# Fitting an antibody to a basic, helical surface

How does an antibody grip a surface crowded with arginine and lysine? These side chains end in positive charges that are costly to bury without a partner, yet their long hydrocarbon stems offer room for nonpolar packing. The target here, a bacterial Tox-MPTase4 domain-containing protein, presents such a site, mostly on helices.

Target: MAAKGTTDFIEGRLGGVLYDTTKLGRLEGYLGRRGVTLQVGDEFLPLGKAGGFDAVNGRLALKSNPTEYEVWHELNHYIQYRKLGPEAYSAQGRIAKEQYVFDALENSPKRWGALTPEQRTHAVDYIYAVGGIR

Starting antibody Fv: VH: EVQLVQSGAEVKKPGSSVKVSCKASGYNLNDDAINWVRQAPGQGLEWMGEILAEYDKSFYAQKFQGRVTITADKSTSTAYMELSSLRSEDTAVYYCARPKNSGNRYGAFTYWGQGTTVTVSS VL: DIQMTQSPSSLSASVGDRVTITCRISENVGKYVAWYQQKPGKAPKLLIYAASSLEDGVPSRFSGSGSGTDFTLTISSLQPEDFATYYCQHSYGVTYTFGQGTKLEIK

A model of the two together, with the target as the first chain:
């Protein structure tokens, strides 16, 4: 890959755009001030997990070098938590939580259109696998 | 130097709407949320809501759900708060506020606008 | 919703006194509590953040303590310029809430 001035094209998982590190730093500050620790690194996740939001312990975890898709997925769990509050959020089952995240992504033409075909396929496969709908 | 400069005082009739602006200088609106806080005469401070401009996402205090809309224009570095269906008890000074960018303040508001007096009377 | 209760609602004190204002919060907010001073006609001024950290330029006679649900602002030796209204505020969870305020008056 050739550098163009200071801009580098870096391909992430499923061909996705990596989340900008300056934005990641701002997100860390924003979440931290609201009681959510951002953890970026493979050591923070169970084997086979790409990310997670733990409302009870106040943690949002991402694999190293996260893609925009991965960040948006977990951030939408946090957004639902903010909208519902702790009690209503925790009362939901996994299907309802994952359905919200999928719907939020698919209903954003900008974000949905910015995904690679492989990432869109992954999102659809994932929501069906957890028992949701499209 | 971070400054928050608000629009001028307004006098409104019951049932109307008011839109207060907060222009930020010395930082990027995407750096953290702009918050809105009001204070009725002789009363305490009341948080109304915030906007996370980078994601175009606003969060509101339950009391104001359905009546308040908080927006931002990133190109002018300006946040807006619009309150509808005004009543006399909405008479207050309205402030915008935000945390400091450098040196984590744990969500505490280092920067405050000068305040905008909104008077609701017939 | 998180409830915040300041005590006392008002307080009369003399210059040189030690003053303590408390804030009780209905849920555990960790250390995400701030204290503000407000004088009439002015915006609030941040004194203490993260429960106990002193904001830049704030005199060392101000101190904060507590974690979880119970928080305290202390002024160790009251000065003439400290007569004002004081507010606690949390910044944890889904909303921000201010305490109802404590008016500190000269005796």
């Amino acid at each position: 890959m050739a550098a163009k001035g200071t801009t580098d094209f870096i391909e992430g998982r499923l061909g996705g755009v990596l989340y900008d590190t300056t934005k990641l730093g701002r997100l860390e500050g924003y979440l931290g001030r609201r009681g959510v620790t951002l953890q970026v690194g493979d050591e923070f996740l169970p084997l086979g997990k790409a990310g997670g939001f733990d409302a009870v312990n106040g943690r949002l975890a991402l694999k190293s070098n996260p893609t925009e898709y991965e960040v948006w997925h977990e951030l939408n769990h946090y957004i639902q938590y903010r909208k519902l509050g702790p009690e209503a959020y925790s009362a939901q089952g996994r299907i309802a939580k994952e359905q919200y995240v999928f719907d939020a992504l698919e209903n954003s033409p900008k974000r949905w259109g910015a995904l690679t075909p492989e990432q869109r396929t992954h999102a659809v496969d994932y929501i069906y696998a957890v028992g949701g709908i499209r | 130097e971070v400054q928050l400069v608000q629009s001028g005082a307004e006098v409104k009739k019951p049932g109307s709407s008011v839109k207060v602006s907060c222009k930020a200088s010395g930082y990027n609106l995407n750096d953290d949320a702009i918050n809105w806080v009001r204070q009725a005469p002789g009363q305490g401070l009341e948080w109304m809501g915030e906007i996370l401009a980078e994601y175009d996402k606003s969060f509101y205090a339950q009391k104001f759900q359905g009546r308040v809309t908080i927006t931002a224009d990133k190109s002018t570095s300006t946040a807006y708060m619009e309150l509808s269906s005004l009543r006399s008890e909405d008479t207050a000074v309205y402030y915008c506020a935000r945390p400091k960018n450098s040196g984590n303040r744990y969500g505490a508001f280092t920067y405050w606008g000068q305040g905008t007096t909104v008077t609701v009377s017939s | 919703d998180i409830q915040m209760t300041q005590s006392p609602s008002s307080l009369s004190a003399s210059v040189g006194d030690r003053v303590t204002i408390t804030c009780r919060i209905s849920e555990n907010v960790g250390k995400y509590v701030a204290w503000y001073q407000q004088k009439p006609g002015k915006a609030p001024k941040l004194l203490i953040y993260a429960a106990s950290s002193l904001e830049d330029g704030v005199p060392s006679r101000f101190s904060g303590s507590g974690s979880g649900t119970d928080f305290t602002l202390t002024i160790s030796s009251l000065q003439p310029e400290d007569f004002a209204t004081y507010y606690c505020q949390h910044s944890y969870g889904v909303t921000y809430t201010f305490g109802q305020g404590t008016k500190l008056e000269i005796k």

All structures and outcomes come from comparing computed interfaces, and none is measured. Numbering runs sequentially along each chain, with no antibody scheme. Each trial mutates the incumbent, the best design so far, and is judged against it.

## 1. Heavy-chain 59 and light-chain 92

What happens when heavy-chain F59→Q joins light-chain Y92→H?

Computed binding goes down sharply. In the incumbent, F59 in CDR-H2 rests against target R82, and Y92 in CDR-L3 covers target G35. The variant has no reliable pose. Losing broad aromatic surfaces may matter, but either mutation could be responsible.

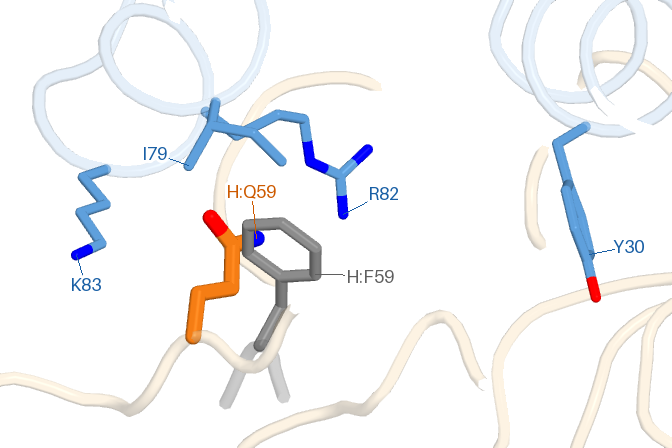
Heavy-chain F59→Q near target I79, R82 and K83, with the old side chain gray, the new one orange and target residues blue. Each close-up shows one of several predicted models, with close polar atoms joined by dashes; only those that persist from model to model count as bonds in the text.

## 2. Heavy-chain 32 and 59

How do heavy-chain D32→N and F59→Y fare together?

The predicted effect is strongly negative. D32 in CDR-H1 forms salt bridges with target R33 and R34, which neutral asparagine cannot do. Tyrosine keeps the ring at 59 and adds a hydroxyl. Charge loss is a plausible cause, though the uncertain pose and paired mutations leave that open.

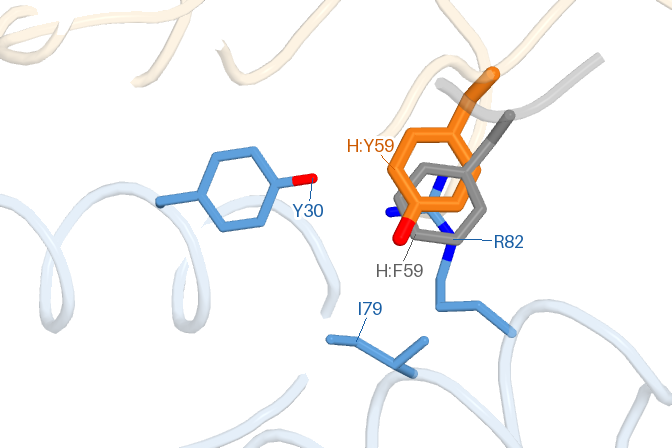
Heavy-chain F59→Y beside target Y30, I79 and R82.

## 3. Heavy-chain 54 and 107

What follows from heavy-chain E54→G with G107→T?

Predicted binding falls steeply, and the pose becomes uncertain. E54 in CDR-H2 pairs with target K23 and R26, and glycine removes that side chain altogether. G107 in CDR-H3 only grazes target R33, but threonine could crowd or stiffen the loop.

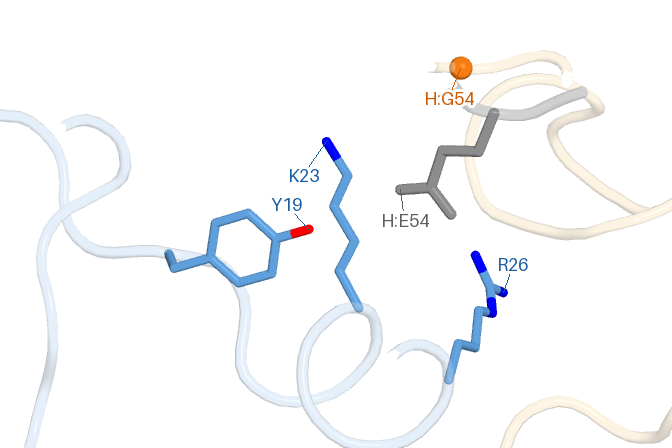
Heavy-chain E54→G near target Y19, K23 and R26.

## 4. Heavy-chain 59 and light-chain 96

What comes of heavy-chain F59→D plus light-chain Y96→N?

Computed binding goes down. Aspartate might complement target R82, but it gives up the ring packed there. Asparagine is much shorter than Y96, which hydrogen-bonds to target R34 from CDR-L3. No dependable pose shows which change matters more.

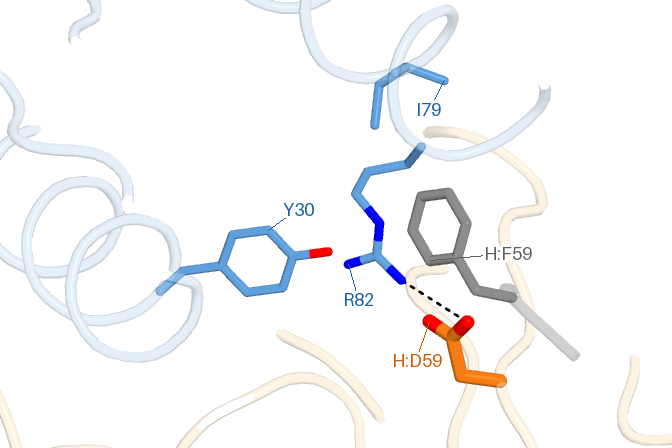
Heavy-chain F59→D with target Y30, I79 and R82.

## 5. Light-chain 92

What does light-chain Y92→W do alone?

Its predicted effect is large and negative, leaving no trustworthy pose. Tyrosine lies against target G35, a loop residue without a side chain. Histidine also appears here in a losing variant, so the fit may need tyrosine's particular shape more than aromatic character in general.

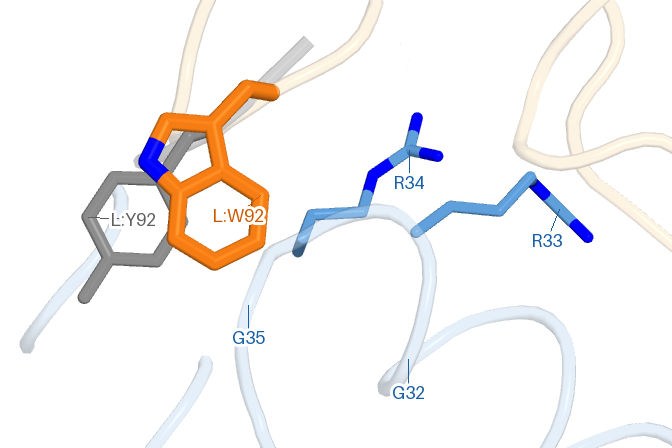
Light-chain Y92→W near target G32, R33, R34 and G35.

## 6. Heavy-chain 32 and 50, light-chain 96

How does the design respond to heavy-chain D32→G and E50→L with light-chain Y96→F?

Computed binding drops heavily, with no settled pose. All three original side chains make polar contacts with target R34, and E50 in CDR-H2 also reaches target Y30 and R82. The replacements probably leave R34 short of partners, although their shares cannot be separated.

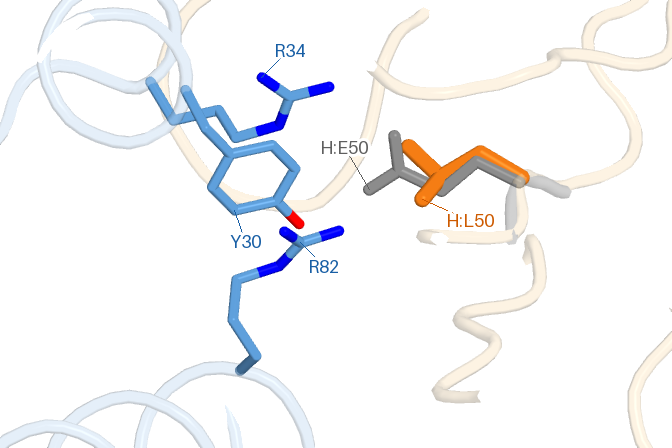
Heavy-chain E50→L, laid onto the earlier design's pose, among target Y30, R34 and R82.

## 7. Heavy-chain 30

What is the effect of heavy-chain N30→L?

Predicted binding is essentially unchanged, so the incumbent stays. N30 in CDR-H1 merely brushes target R26, and leucine makes no lasting contact. This edge position seems to have little to lose.

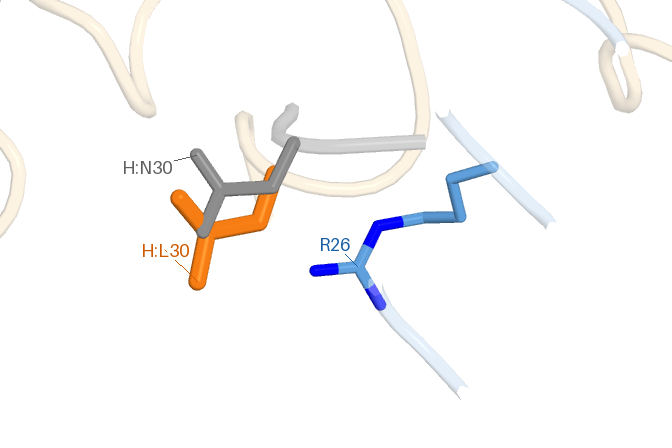
Heavy-chain N30→L beside target R26.

## 8. Heavy-chain 57

Where does heavy-chain K57→R lead?

The predicted effect is neutral, and lysine is retained. Either side chain packs from CDR-H2 against target I79. Both have a hydrocarbon stem, which probably matters more to this nonpolar neighbor than the form of the charged tip.

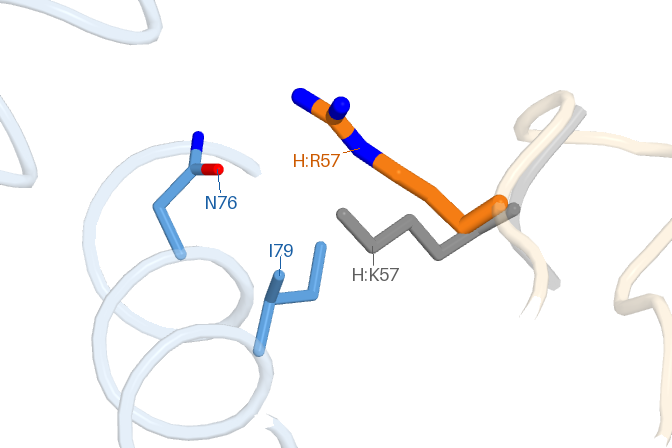
Heavy-chain K57→R near target N76 and I79.

## 9. Heavy-chain 32 and light-chain 91

What happens when heavy-chain D32→N accompanies light-chain S91→T?

Computed binding goes far down, and no clear pose emerges. Asparagine again removes the charge facing target R33 and R34, while threonine adds a methyl where S91 in CDR-L3 skims those arginines. Every variant lacking D32 fares badly, which suggests its charge matters, though it is never changed alone.

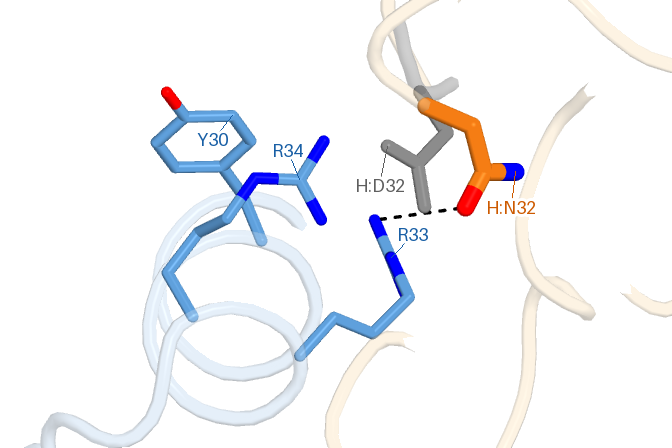
Heavy-chain D32→N with target Y30, R33 and R34.

## 10. Heavy-chain 100 and 101, light-chain 94

How do heavy-chain K100→S and N101→L perform with light-chain V94→T?

Computed binding goes up, and this variant becomes the incumbent. Neither CDR-H3 position holds a steady contact before or after. In CDR-L3, T94 keeps valine's packing and backbone hydrogen bond with target R82 but loses contact with Y81. Light-chain T95 gains a backbone hydrogen bond to target R34, and light-chain Y96 now packs against that arginine.

Shedding a lysine may suit this basic surface, but no single mutation can be credited.

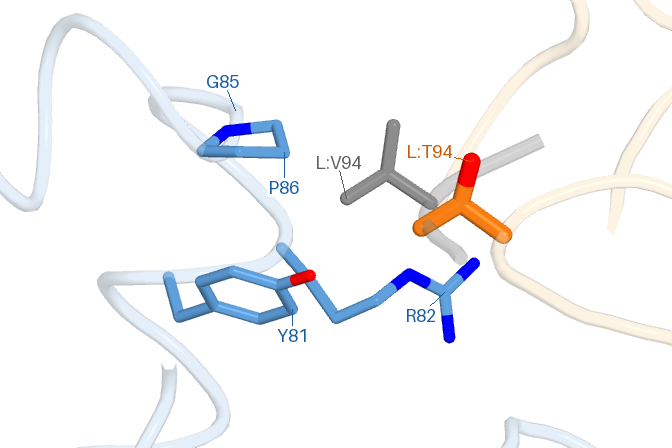
Light-chain V94→T near target Y81, R82, G85 and P86.

## 11. Heavy-chain 50

What does heavy-chain E50→L do by itself?

The predicted effect is severely negative, and the pose is no longer reliable. Glutamate bridges target R34 and R82 and hydrogen-bonds to Y30. Leucine offers similar bulk with neither ability, so this isolated mutation points to a need for polar chemistry between the arginines.

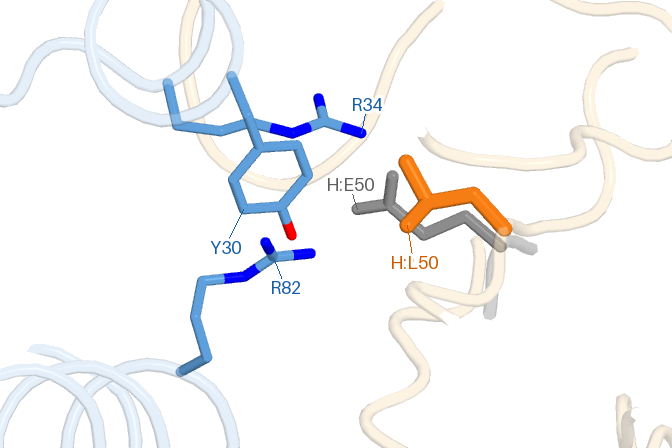
Heavy-chain E50→L, placed on the earlier design's pose, with target Y30, R34 and R82.

## 12. Heavy-chain 50 and light-chain 94

What results from heavy-chain E50→Q and light-chain T94→S?

Predicted binding again plunges, with no convincing pose. Glutamine can hydrogen-bond but cannot form salt bridges with target R34 and R82. Taken with the leucine result, this suggests the charge itself matters. Serine's reduced packing surface beside target R82 may contribute too.

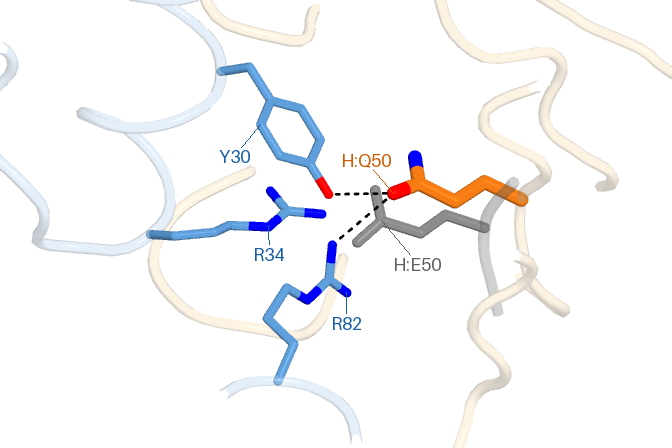
Heavy-chain E50→Q among target Y30, R34 and R82.

## 13. Heavy-chain 103 and light-chain 96

How does heavy-chain G103→L fare with light-chain Y96→E?

The predicted effect is strongly positive, and both mutations enter the incumbent. E96 replaces tyrosine's packing on target R34 with a salt bridge. L103 in CDR-H3 lightly touches target G25 and G29, where glycine had no steady contact. Backbone hydrogen bonds form from light-chain S91 to target R34 and light-chain G93 to target R33, while that of light-chain T95 disappears.

Unlike the asparagine and phenylalanine tried at 96, glutamate complements arginine's charge. That may explain the gain, although leucine could share in it.

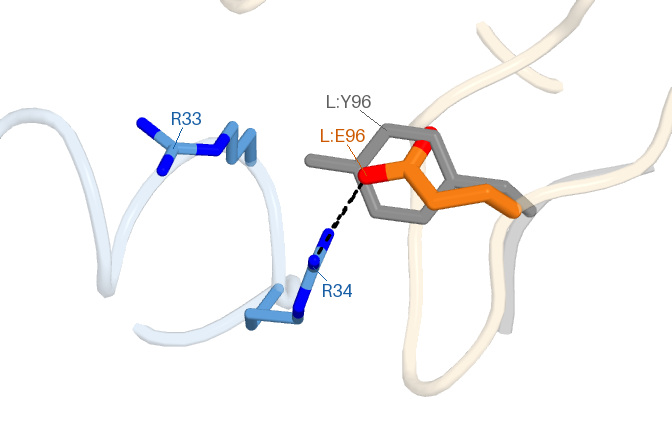
Light-chain Y96→E beside target R33 and R34.

## 14. Light-chain 32

What changes with light-chain Y32→F?

Computed binding rises, giving a new incumbent. Without its hydroxyl, this CDR-L1 ring shifts from target G32 and R33 to R33, R34 and G35, perhaps settling better against the arginine stems.

On the heavy chain, D32 regains its salt bridge to target R34, P99 packs on R33 again, and E54 switches from K23 to R26. Heavy-chain K74 also leaves the like-charged target K110, while light-chain S91 loses its hydrogen bond. The benefit may therefore come from a wider adjustment.

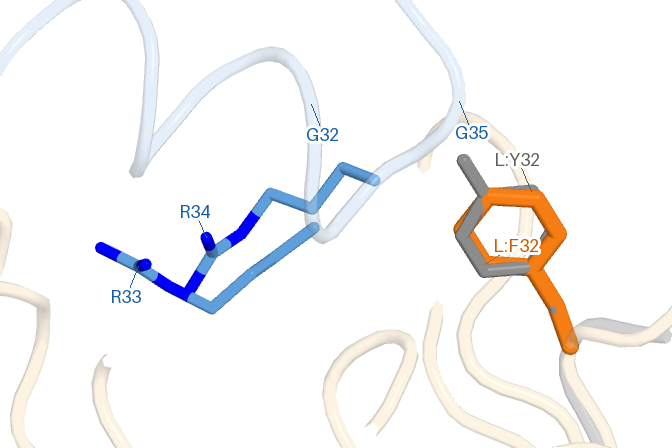
Light-chain Y32→F near target G32, R33, R34 and G35, with the old binder laid onto the new pose.

## What this target wants

The best design carries heavy-chain K100→S, N101→L and G103→L with light-chain Y32→F, V94→T and Y96→E. Its predicted binding far exceeds that of the start, and its interface is modelled with confidence.

Final design: VH: EVQLVQSGAEVKKPGSSVKVSCKASGYNLNDDAINWVRQAPGQGLEWMGEILAEYDKSFYAQKFQGRVTITADKSTSTAYMELSSLRSEDTAVYYCARPSLSLNRYGAFTYWGQGTTVTVSS VL: DIQMTQSPSSLSASVGDRVTITCRISENVGKFVAWYQQKPGKAPKLLIYAASSLEDGVPSRFSGSGSGTDFTLTISSLQPEDFATYYCQHSYGTTETFGQGTKLEIK

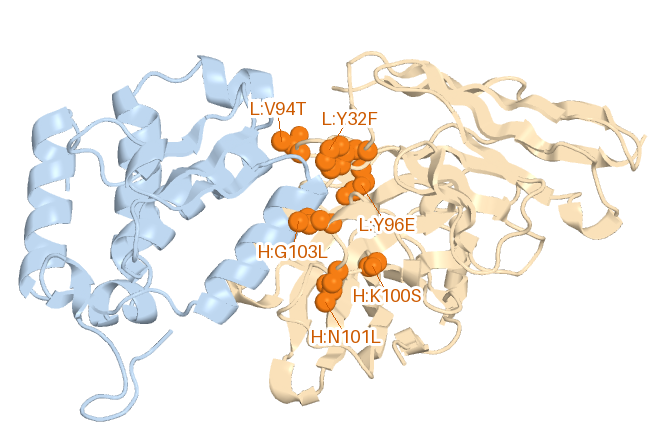
The final complex, with the target pale blue, the binder pale orange and side chains that differ from the start as orange spheres.

The predictions favor acids facing the target's arginines. The evidence is firmest for heavy-chain E50, between R34 and R82. Heavy-chain D32, facing R33 and R34, and E54, facing R26, have support only from combined mutations. Light-chain E96 arrives with a large gain, but its salt bridge is not among the final model's contacts.

Around these charges, the predictions favor close packing: light-chain F32 over target R33 to G35, light-chain Y92 on G35, heavy-chain F59 on I79, R82 and K83, and heavy-chain L103 against G29, G32 and R33. Light-chain T94 holds target R82 through packing and a backbone hydrogen bond. Heavy-chain 30 and 57 tolerate the substitutions tried.

The predictions argue against neutralizing the interface acids, especially heavy-chain E50, and against enlarging light-chain Y92 to tryptophan.